Researcher: The target is a LexA repressor DNA-binding domain-containing protein from Thermus, possibly just one domain of it, and the binder is a nanobody.

Target sequence: MTLSFLASLTAKRQETLKAFLVFLAREGRFPTGQELARTMGINPDSVWYRLRALSREGLVSRKGGVYTLTEKGLATVQALGSSVWKDDEEVQKALRLLGYGGAAEDKR

Starting nanobody: QVQLVESGGALVQPGGSLRLSCAASGFASLTISMRWYRQAPGKEREWVAGIFIILGKDSYEDSVEGRFTISRDDARNTVYLQMNSLKPEDTAVYYCTKLALTEDKFTLSRYWGQGTQVTVSS

Backbone model:
């Protein structure tokens, strides 16, 4: 993941990617569009434009009403977590739940 | 179904070295991370080391940092734990675990191996 690509991401795209990371870590699954909007505190109609933009960048994919992070999307949130979001405690907690650093207790 | 098989556990003297292996088989759609845990008799299971697969970042519990190294061989679908300068307090059953998306790509699941016994004793 290049620094040039990370620098090209708008604030809105970053906010949406953060919501995906937080939801995935908290819920153990990917969200519907409504769940993502609720996570972000924005109108569901507004989230569609965000998801379309991320989909065009190859970061998000849609299947059966659920929006998933692609492999590129997962790599992007990991890279943002180590850089732009390094001091964001919610993000750092989410990354620990997903296997980054010392673990919160895993469930079987 | 995803299966993890640990191997390499043995009886060794203090100061010795071992390399544990965790071979994965079966299908999950995308592996997020792999970790090693250990559990000594009568104690809680504790995290030892972990690696994020996509960007290859590794991390360690303080008491093993500098002595243990996690690595991987993607061609063999295997993760390793190189354990050097072993101490009696490292005696435990070592488990590998994988966090991965299920085959449908919607849900995270954690998979565990059966464990391999490491004993550090004179």
């Amino acid at each position: 993941m290049t620094l040039s690509f990370l620098a090209s991401l708008t604030a809105k795209r970053q906010e949406t990617l953060k919501a995906f990371l937080v939801f995935l870590a908290r819920e153990g699954r990917f969200p519907t569009g409504q769940e993502l909007a609720r996570t972000m505190g924005i109108n569901p109609d507004s989230v569609w434009y965000r998801l379309r933009a991320l989909s065009r960048e190859g970061l998000v994919s849609r299947k059966g009403g659920v929006y998933t992070l692609t492999e590129k999307g997962l790599a992007t949130v990991q890279a943002l977590g180590s850089s732009v979001w390094k001091d964001d405690e919610e993000v750092q907690k989410a990354l620990r739940l997903l296997g980054y650093g010392g673990a919160a207790e895993d469930k079987r | 179904q995803v299966q993890l098989v640990e191997s390499g556990g043995a009886l060794v003297q203090p100061g010795g070295s071992l390399r544990l292996s965790c071979a994965a088989s079966g299908f999950a759609s995308l592996t997020i991370s792999m970790r090693w845990y250990r559990q000594a008799p009568g104690k809680e299971r504790e995290w030892v080391a972990g690696i994020f697969i996509i960007l290859g970042k590794d991390s360690y519990e303080d008491s093993v940092e500098g002595r243990f190294t996690i690595s991987r061989d993607d061609a063999r679908n295997t993760v390793y734990l190189q354990m050097n300068s072993l101490k009696p307090e490292d005696t435990a059953v070592y488990y590998c675990t994988k966090l991965a998306l299920t085959e449908d790509k919607f849900t995270l699941s954690r998979y565990w191996g059966q464990g391999t016994q490491v004993t550090v004793s004179s």

Where does the nanobody sit?

Modeller: Numbering each chain sequentially, without an antibody scheme, it covers the target's G28–F30 loop, strand residues K63, V66 and T68, a helical face from E71 to S82, and a helix end and glycine-rich tail from L95 onward. All structures and outcomes here are computed predictions, not laboratory measurements. Each variant is compared with the parent, the best design so far.

Researcher: F52 in CDR2 rests against target Q78, L98, G99 and Y100. Could F52L give the binder a tighter hold?

Modeller: No, a far looser hold is predicted, with no reliable placement on the target. Leucine probably cannot fill the space between helix and tail as the flat ring does.

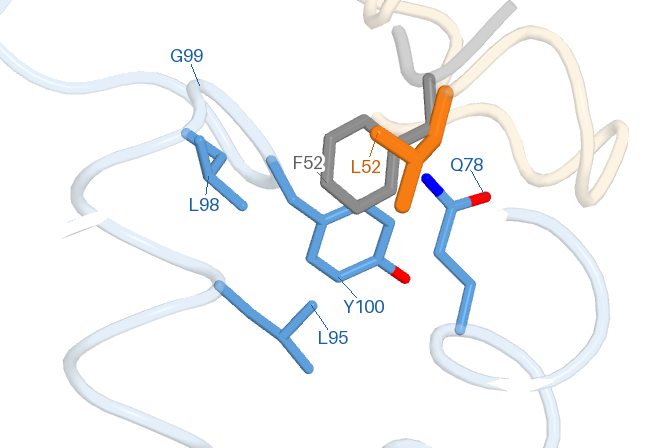
F52L beside target Q78, L98 and Y100, with the old side chain gray, the new one orange and target residues blue. Each close-up shows one of several predicted models, with close polar atoms joined by dashes; the text goes by what most predictions agree on, which may be fewer bonds.

Researcher: Binder S59, also in CDR2, touches target G101. Can you tell me whether S59K, together with F52V at that ring position, improves or worsens binding?

Modeller: It greatly worsens predicted binding, and the new contacts are uncertain. Valine may leave a gap and lysine may crowd the tail, but their effects cannot be separated.

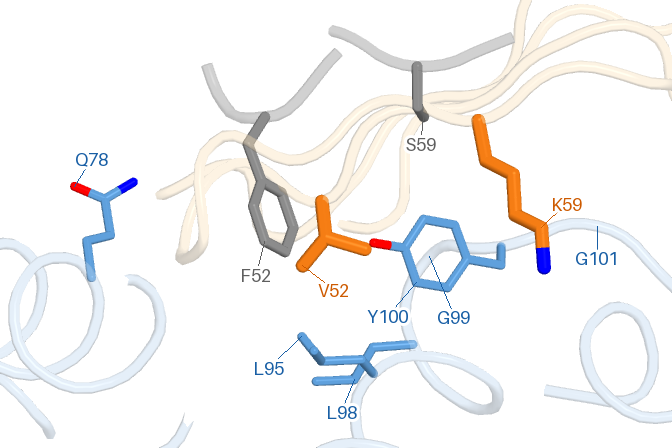
F52V and S59K with target Q78, L98, Y100 and G101.

Researcher: D104 in CDR3 only grazes target K63. Is D104G expected to keep, gain or lose binding?

Modeller: It is expected to lose a great deal, and no dependable complex emerges. So faint a contact doesn't explain that. Glycine might make the loop too flexible, or the lost charge might matter at a distance.

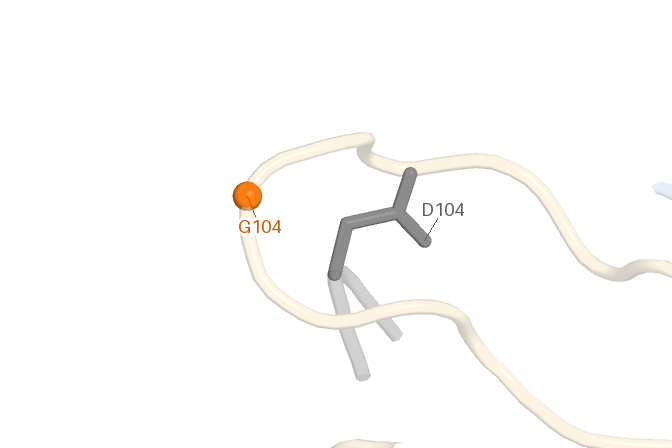
The binder's D104G mutation, with no target residue near enough to draw.

Researcher: R35 in CDR1 hydrogen-bonds to the backbone of target R96, lies against G99 and forms a salt bridge with D106. Could R35Y tighten the hold?

Modeller: No, the modelled hold is much looser, with no settled arrangement. Tyrosine cannot pair its charge with target D106 as arginine does, being neutral, and its rigid ring may fit poorly.

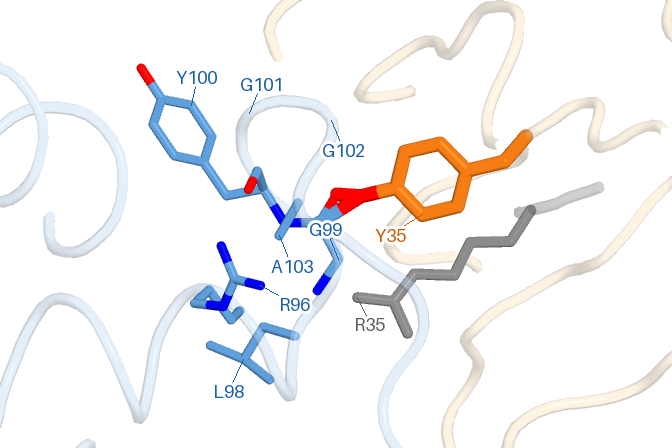
R35Y beside target R96, G99 and G101.

Researcher: In CDR3, F106 makes a backbone hydrogen bond with target F30 and contacts K63, V66 and T68. Binder L108 bonds likewise with target G28 and touches L24. Does F106P with L108G improve or worsen binding?

Modeller: It worsens computed binding sharply, leaving the interface unresolved. Proline lacks the backbone NH used in strand-like pairing, while glycine removes a nonpolar side chain and adds flexibility. Either could undo this edge of the interface.

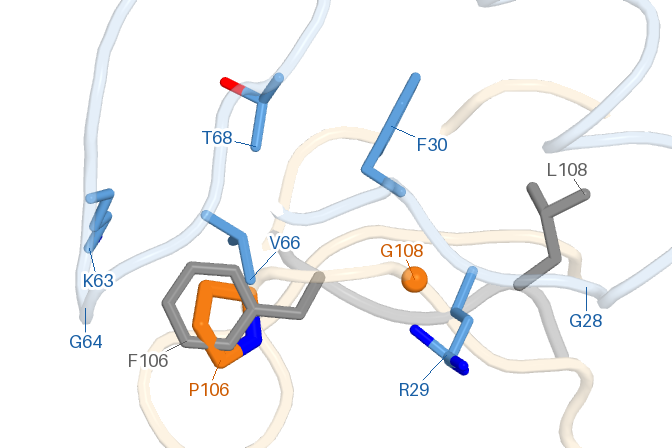
F106P and L108G with target G28, F30, K63 and V66.

Researcher: Should F106S alone, replacing the binder's ring on that target strand, keep, gain or lose binding?

Modeller: A heavy loss is predicted, without a trustworthy pose. Serine can still make backbone bonds, but probably offers too little nonpolar surface to target V66 and the stem of K63.

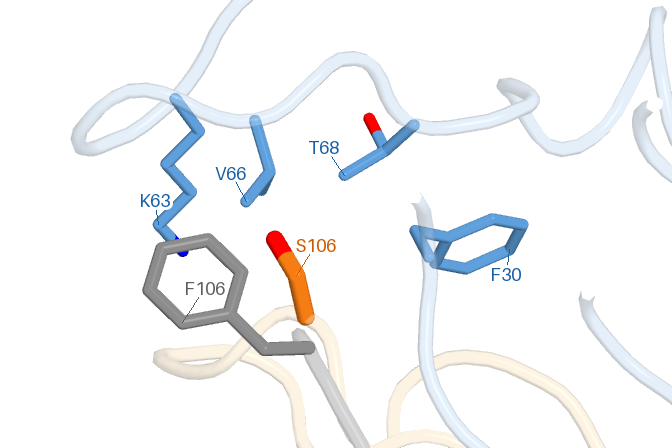
F106S facing target F30, K63, V66 and T68.

Researcher: S33 in CDR1 hydrogen-bonds to the backbone of target L98. Could S33H give a firmer grip?

Modeller: No, the predicted grip is far weaker, and the binder's position is unclear. A small hydroxyl can approach the target backbone closely, where a histidine ring likely has no room.

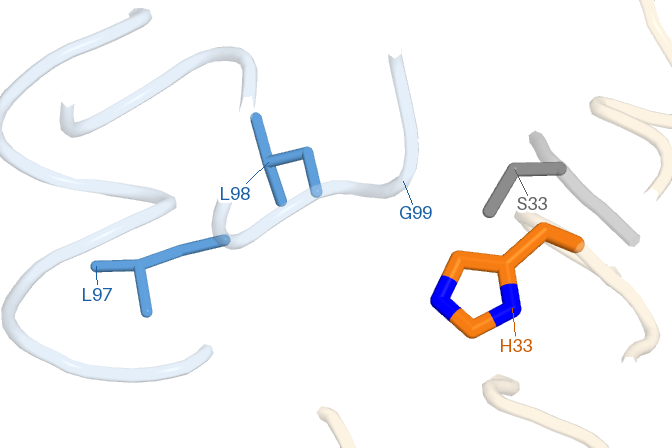
S33H near target L97, L98 and G99.

Researcher: S33Y replaces the same serine, and K105Y changes a CDR3 residue that just brushes target F30 and T68. Is the pair better or worse for binding?

Modeller: Much worse in the prediction, with no contacts to rely on. Crowding at binder position 33 would fit the histidine result, though K105Y may contribute.

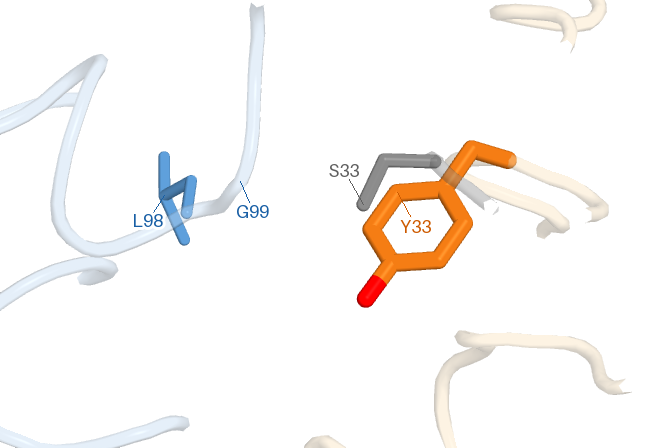
S33Y next to target L98 and G99.

Researcher: K57 in CDR2 leans on target Y100, and R110 in CDR3 forms a salt bridge with target D106. Would K57R with R110H keep, gain or lose binding?

Modeller: It is expected to lose binding badly, and no clear docking appears. Mostly neutral histidine would probably give up the salt bridge, but the bulkier arginine at 57 could also be responsible.

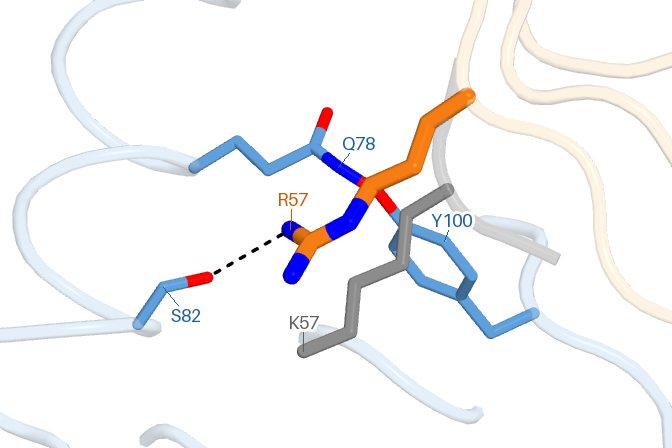
K57R with target Q78, S82 and Y100.

Researcher: Binder R35 is the other salt-bridge partner of target D106. Could R35E strengthen the hold?

Modeller: No, the computed hold is far looser, and the geometry is uncertain. Glutamate likely repels the aspartate. Together with R35Y, this suggests the position needs a positive charge.

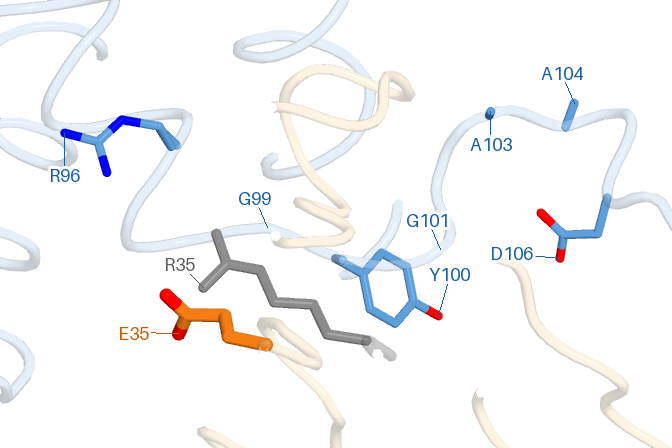
R35E among target R96, G99, G101 and D106.

Researcher: I32 in CDR1 contacts target L74, while binder F106 lies across the target strand. Does I32L with F106N help or harm binding?

Modeller: It harms predicted binding severely, with no convincing complex. Polar asparagine may suit the strand as poorly as serine seems to, although the change of shape at 32 is never examined alone.

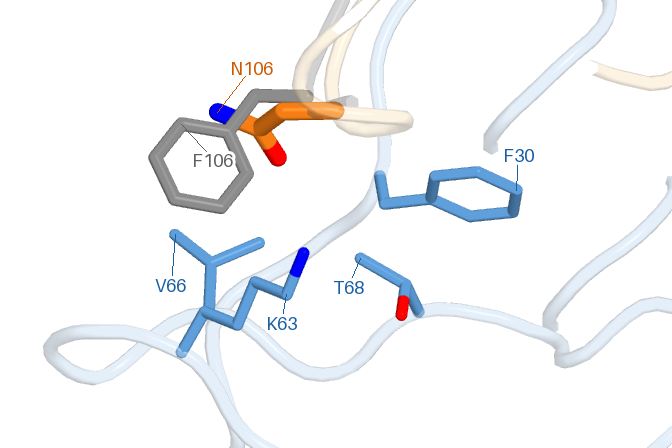
F106N beside target F30, K63, V66 and T68.

Researcher: Returning to binder S59, against target G101, is S59M likely to keep, gain or lose binding?

Modeller: The prediction is a large loss, and the variant cannot be placed with confidence. The target backbone passes close here, so a long side chain may simply not fit.

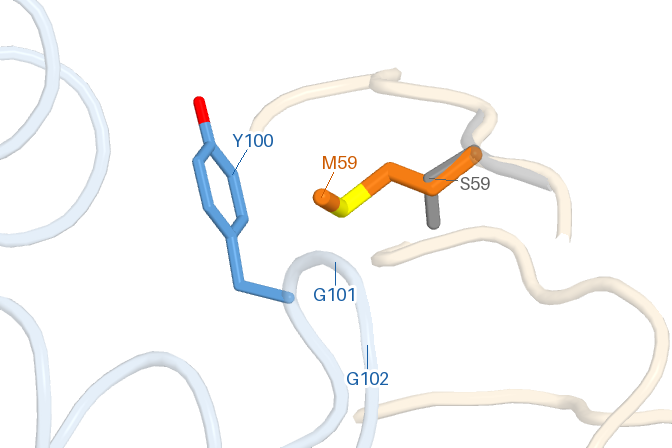
S59M laid onto the parent's pose, with target Y100, G101 and G102.

Researcher: Binder F52 sits between the target's helix and tail, and binder L108 meets target L24 and G28. Could F52Y with L108D hold more tightly?

Modeller: No, it is modelled as holding far more loosely, in no definite orientation. The added hydroxyl may be hard to bury, and aspartate is a poor partner for leucine. Either could account for it.

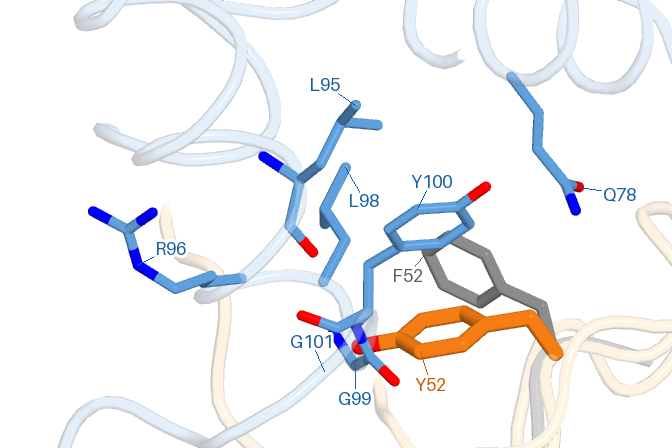
F52Y overlaid on the parent's pose, with target Q78, L98, G99 and Y100.

Researcher: Does S59E, at the binder's contact with target G101, improve or worsen binding?

Modeller: It worsens predicted binding greatly, again without a reliable structure. Positive, neutral and negative replacements have all fared badly here, lysine in a pair, which points to size more than charge.

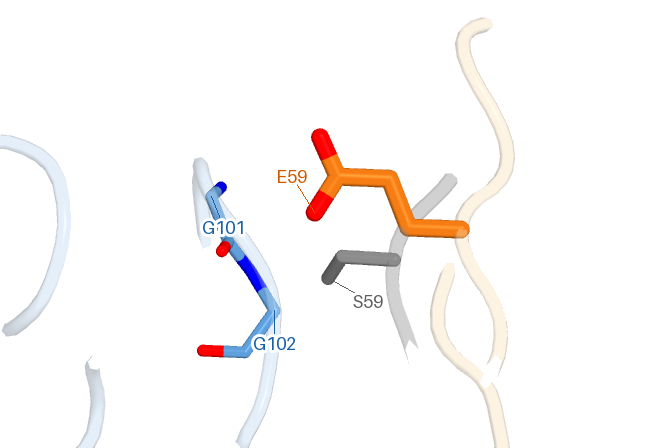
S59E near target G101 and G102.

Researcher: L55 in CDR2 covers target Q78 and A79, and binder R110 pairs with target D106. Should L55K with R110S keep, gain or lose binding?

Modeller: It is expected to lose binding, though less drastically than the earlier variants. Its contacts are undetermined, but a charge on the helical patch and a missing salt bridge are both plausible costs.

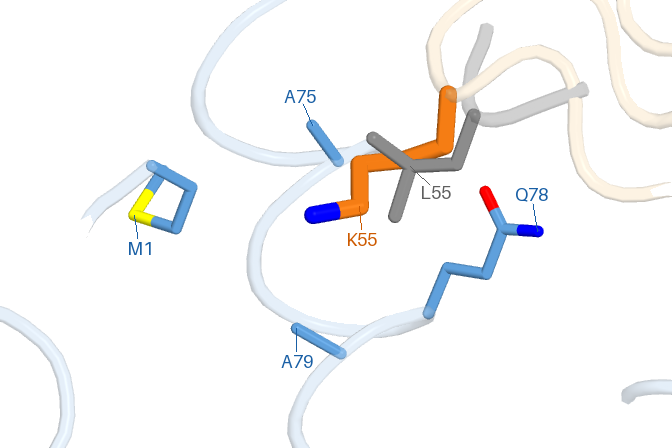
L55K with target A75, Q78 and A79.

Researcher: L30 in CDR1 touches target E71. Could L30F, with R110Y at that same salt bridge, tighten the hold?

Modeller: No, the predicted hold is looser, with no secure pose, so the starting design remains the parent. Every replacement of binder R110 sacrifices its charge, a possible common cause, but each comes with a second mutation.

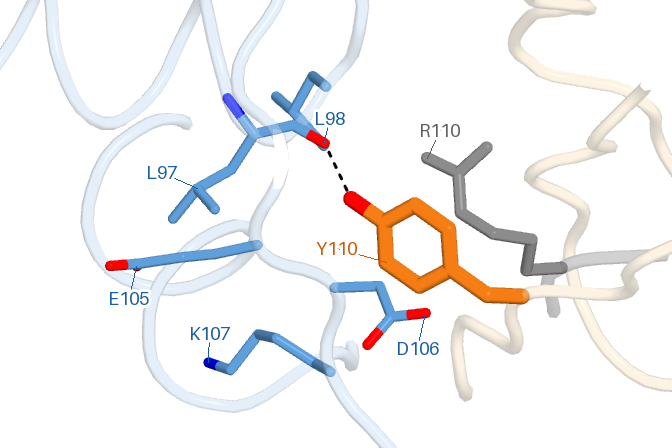
R110Y beside target L97, E105, D106 and K107.

Researcher: Binder F106 has its backbone bond to target F30 and its ring against K63, V66 and T68. Does F106T improve or worsen binding?

Modeller: It improves predicted binding and is carried forward as the new parent. Threonine keeps the bond to target F30 and the packing against K63 and V66, though not T68. Elsewhere, binder R35 gains a hydrogen bond to the backbone of target G101, while binder L101 loses contact with target F30. Threonine's branched side chain favors an extended backbone and carries a methyl group that serine and asparagine lack. It may therefore support the pairing and the packing with less bulk than a ring.

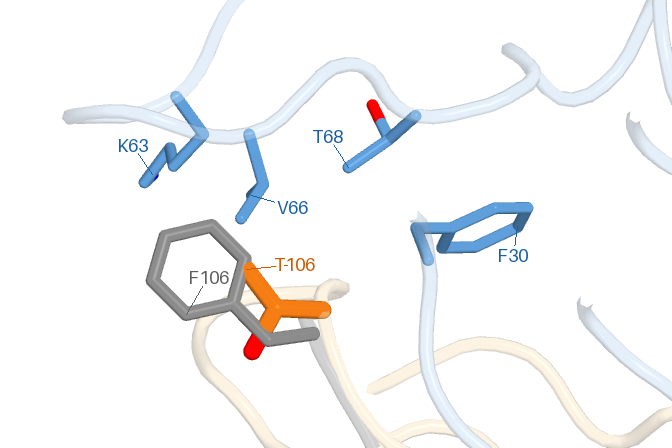
F106T facing target F30, K63, V66 and T68.

Researcher: D58 in CDR2 has no consistent target contact, and binder K105 only skims target F30 and T68. Is D58T with K105G expected to keep, gain or lose binding?

Modeller: It is expected to gain, and both mutations join F106T in the parent. Neither position engages the target more than before. However, binder L55 gains packing against target A75 and A79, and binder L101 returns to target F30. The benefit is probably indirect, perhaps through loop shape, and cannot be assigned to either mutation.

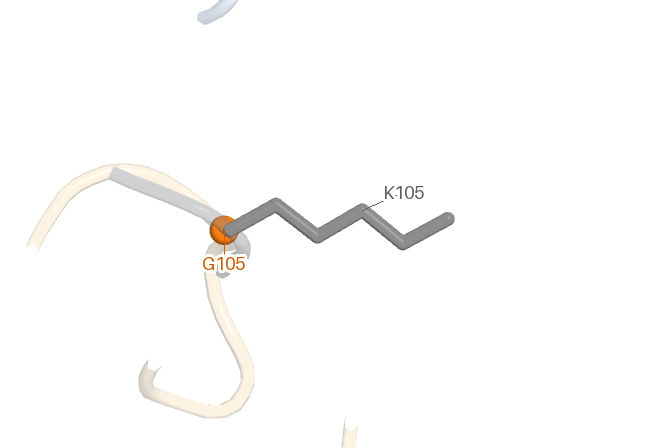
The binder's K105G mutation, with no target residue close enough to show.

Researcher: Binder R35 now bonds to the backbones of target R96 and G101, rests against G99 and D106, and retains the salt bridge. Could R35K give a tighter hold?

Modeller: No, the predicted hold stays similar, so the parent keeps arginine. Lysine reproduces all those contacts. Set against tyrosine and glutamate, this suggests that a long, positively charged side chain is what counts.

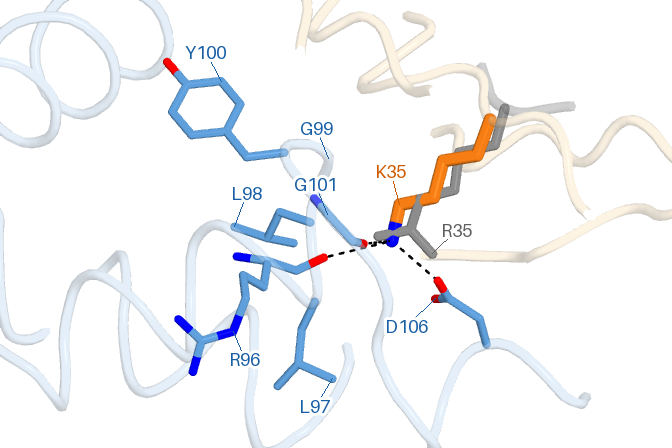
R35K among target R96, G99, G101 and D106.

Researcher: Which design ranks best overall?

Modeller: The one carrying D58T, K105G and F106T. Its predicted binding is far better than the starting design's, with moderate confidence in the modelled interface.

Final sequence: QVQLVESGGALVQPGGSLRLSCAASGFASLTISMRWYRQAPGKEREWVAGIFIILGKTSYEDSVEGRFTISRDDARNTVYLQMNSLKPEDTAVYYCTKLALTEDGTTLSRYWGQGTQVTVSS

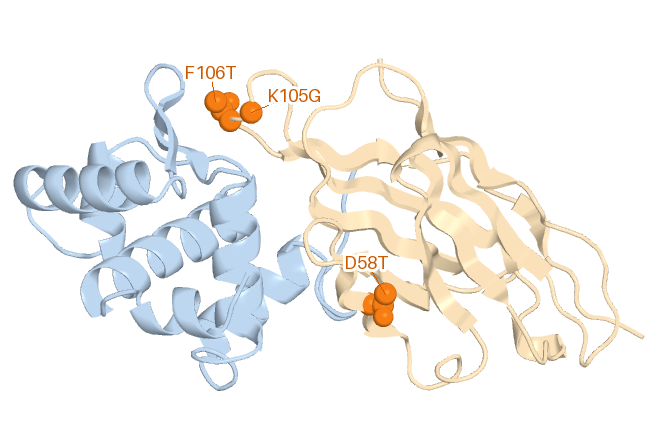
The whole final complex, with the target pale blue, the binder pale orange and side chains that differ from the start as orange spheres.

Researcher: What does this target want from a binder?

Modeller: Along the target's tail, the predictions favor arginine or lysine at binder position 35, facing target D106 alongside binder Y37 and R110. They favor small serines at 33 and 59, which in the final model hydrogen-bond to the backbones of target L98 and G101, and phenylalanine at 52 between tail and helix. The binder's nonpolar I32, I54 and L55 cover that helix, though their individual importance is not isolated.

In CDR3, they favor backbone pairing with target G28 and F30, with threonine at 106 and probably leucine at 108. Binder D104 is best retained despite its scant contact, and T58 with G105 is favored as a pair.

The predictions argue against bulky side chains at binder positions 33 and 59, tyrosine or an acid at 35, a smaller aliphatic residue at 52, glycine at 104 and serine at 106. Less certainly, since the evidence comes from paired mutations, they also discourage removing the charge at 110.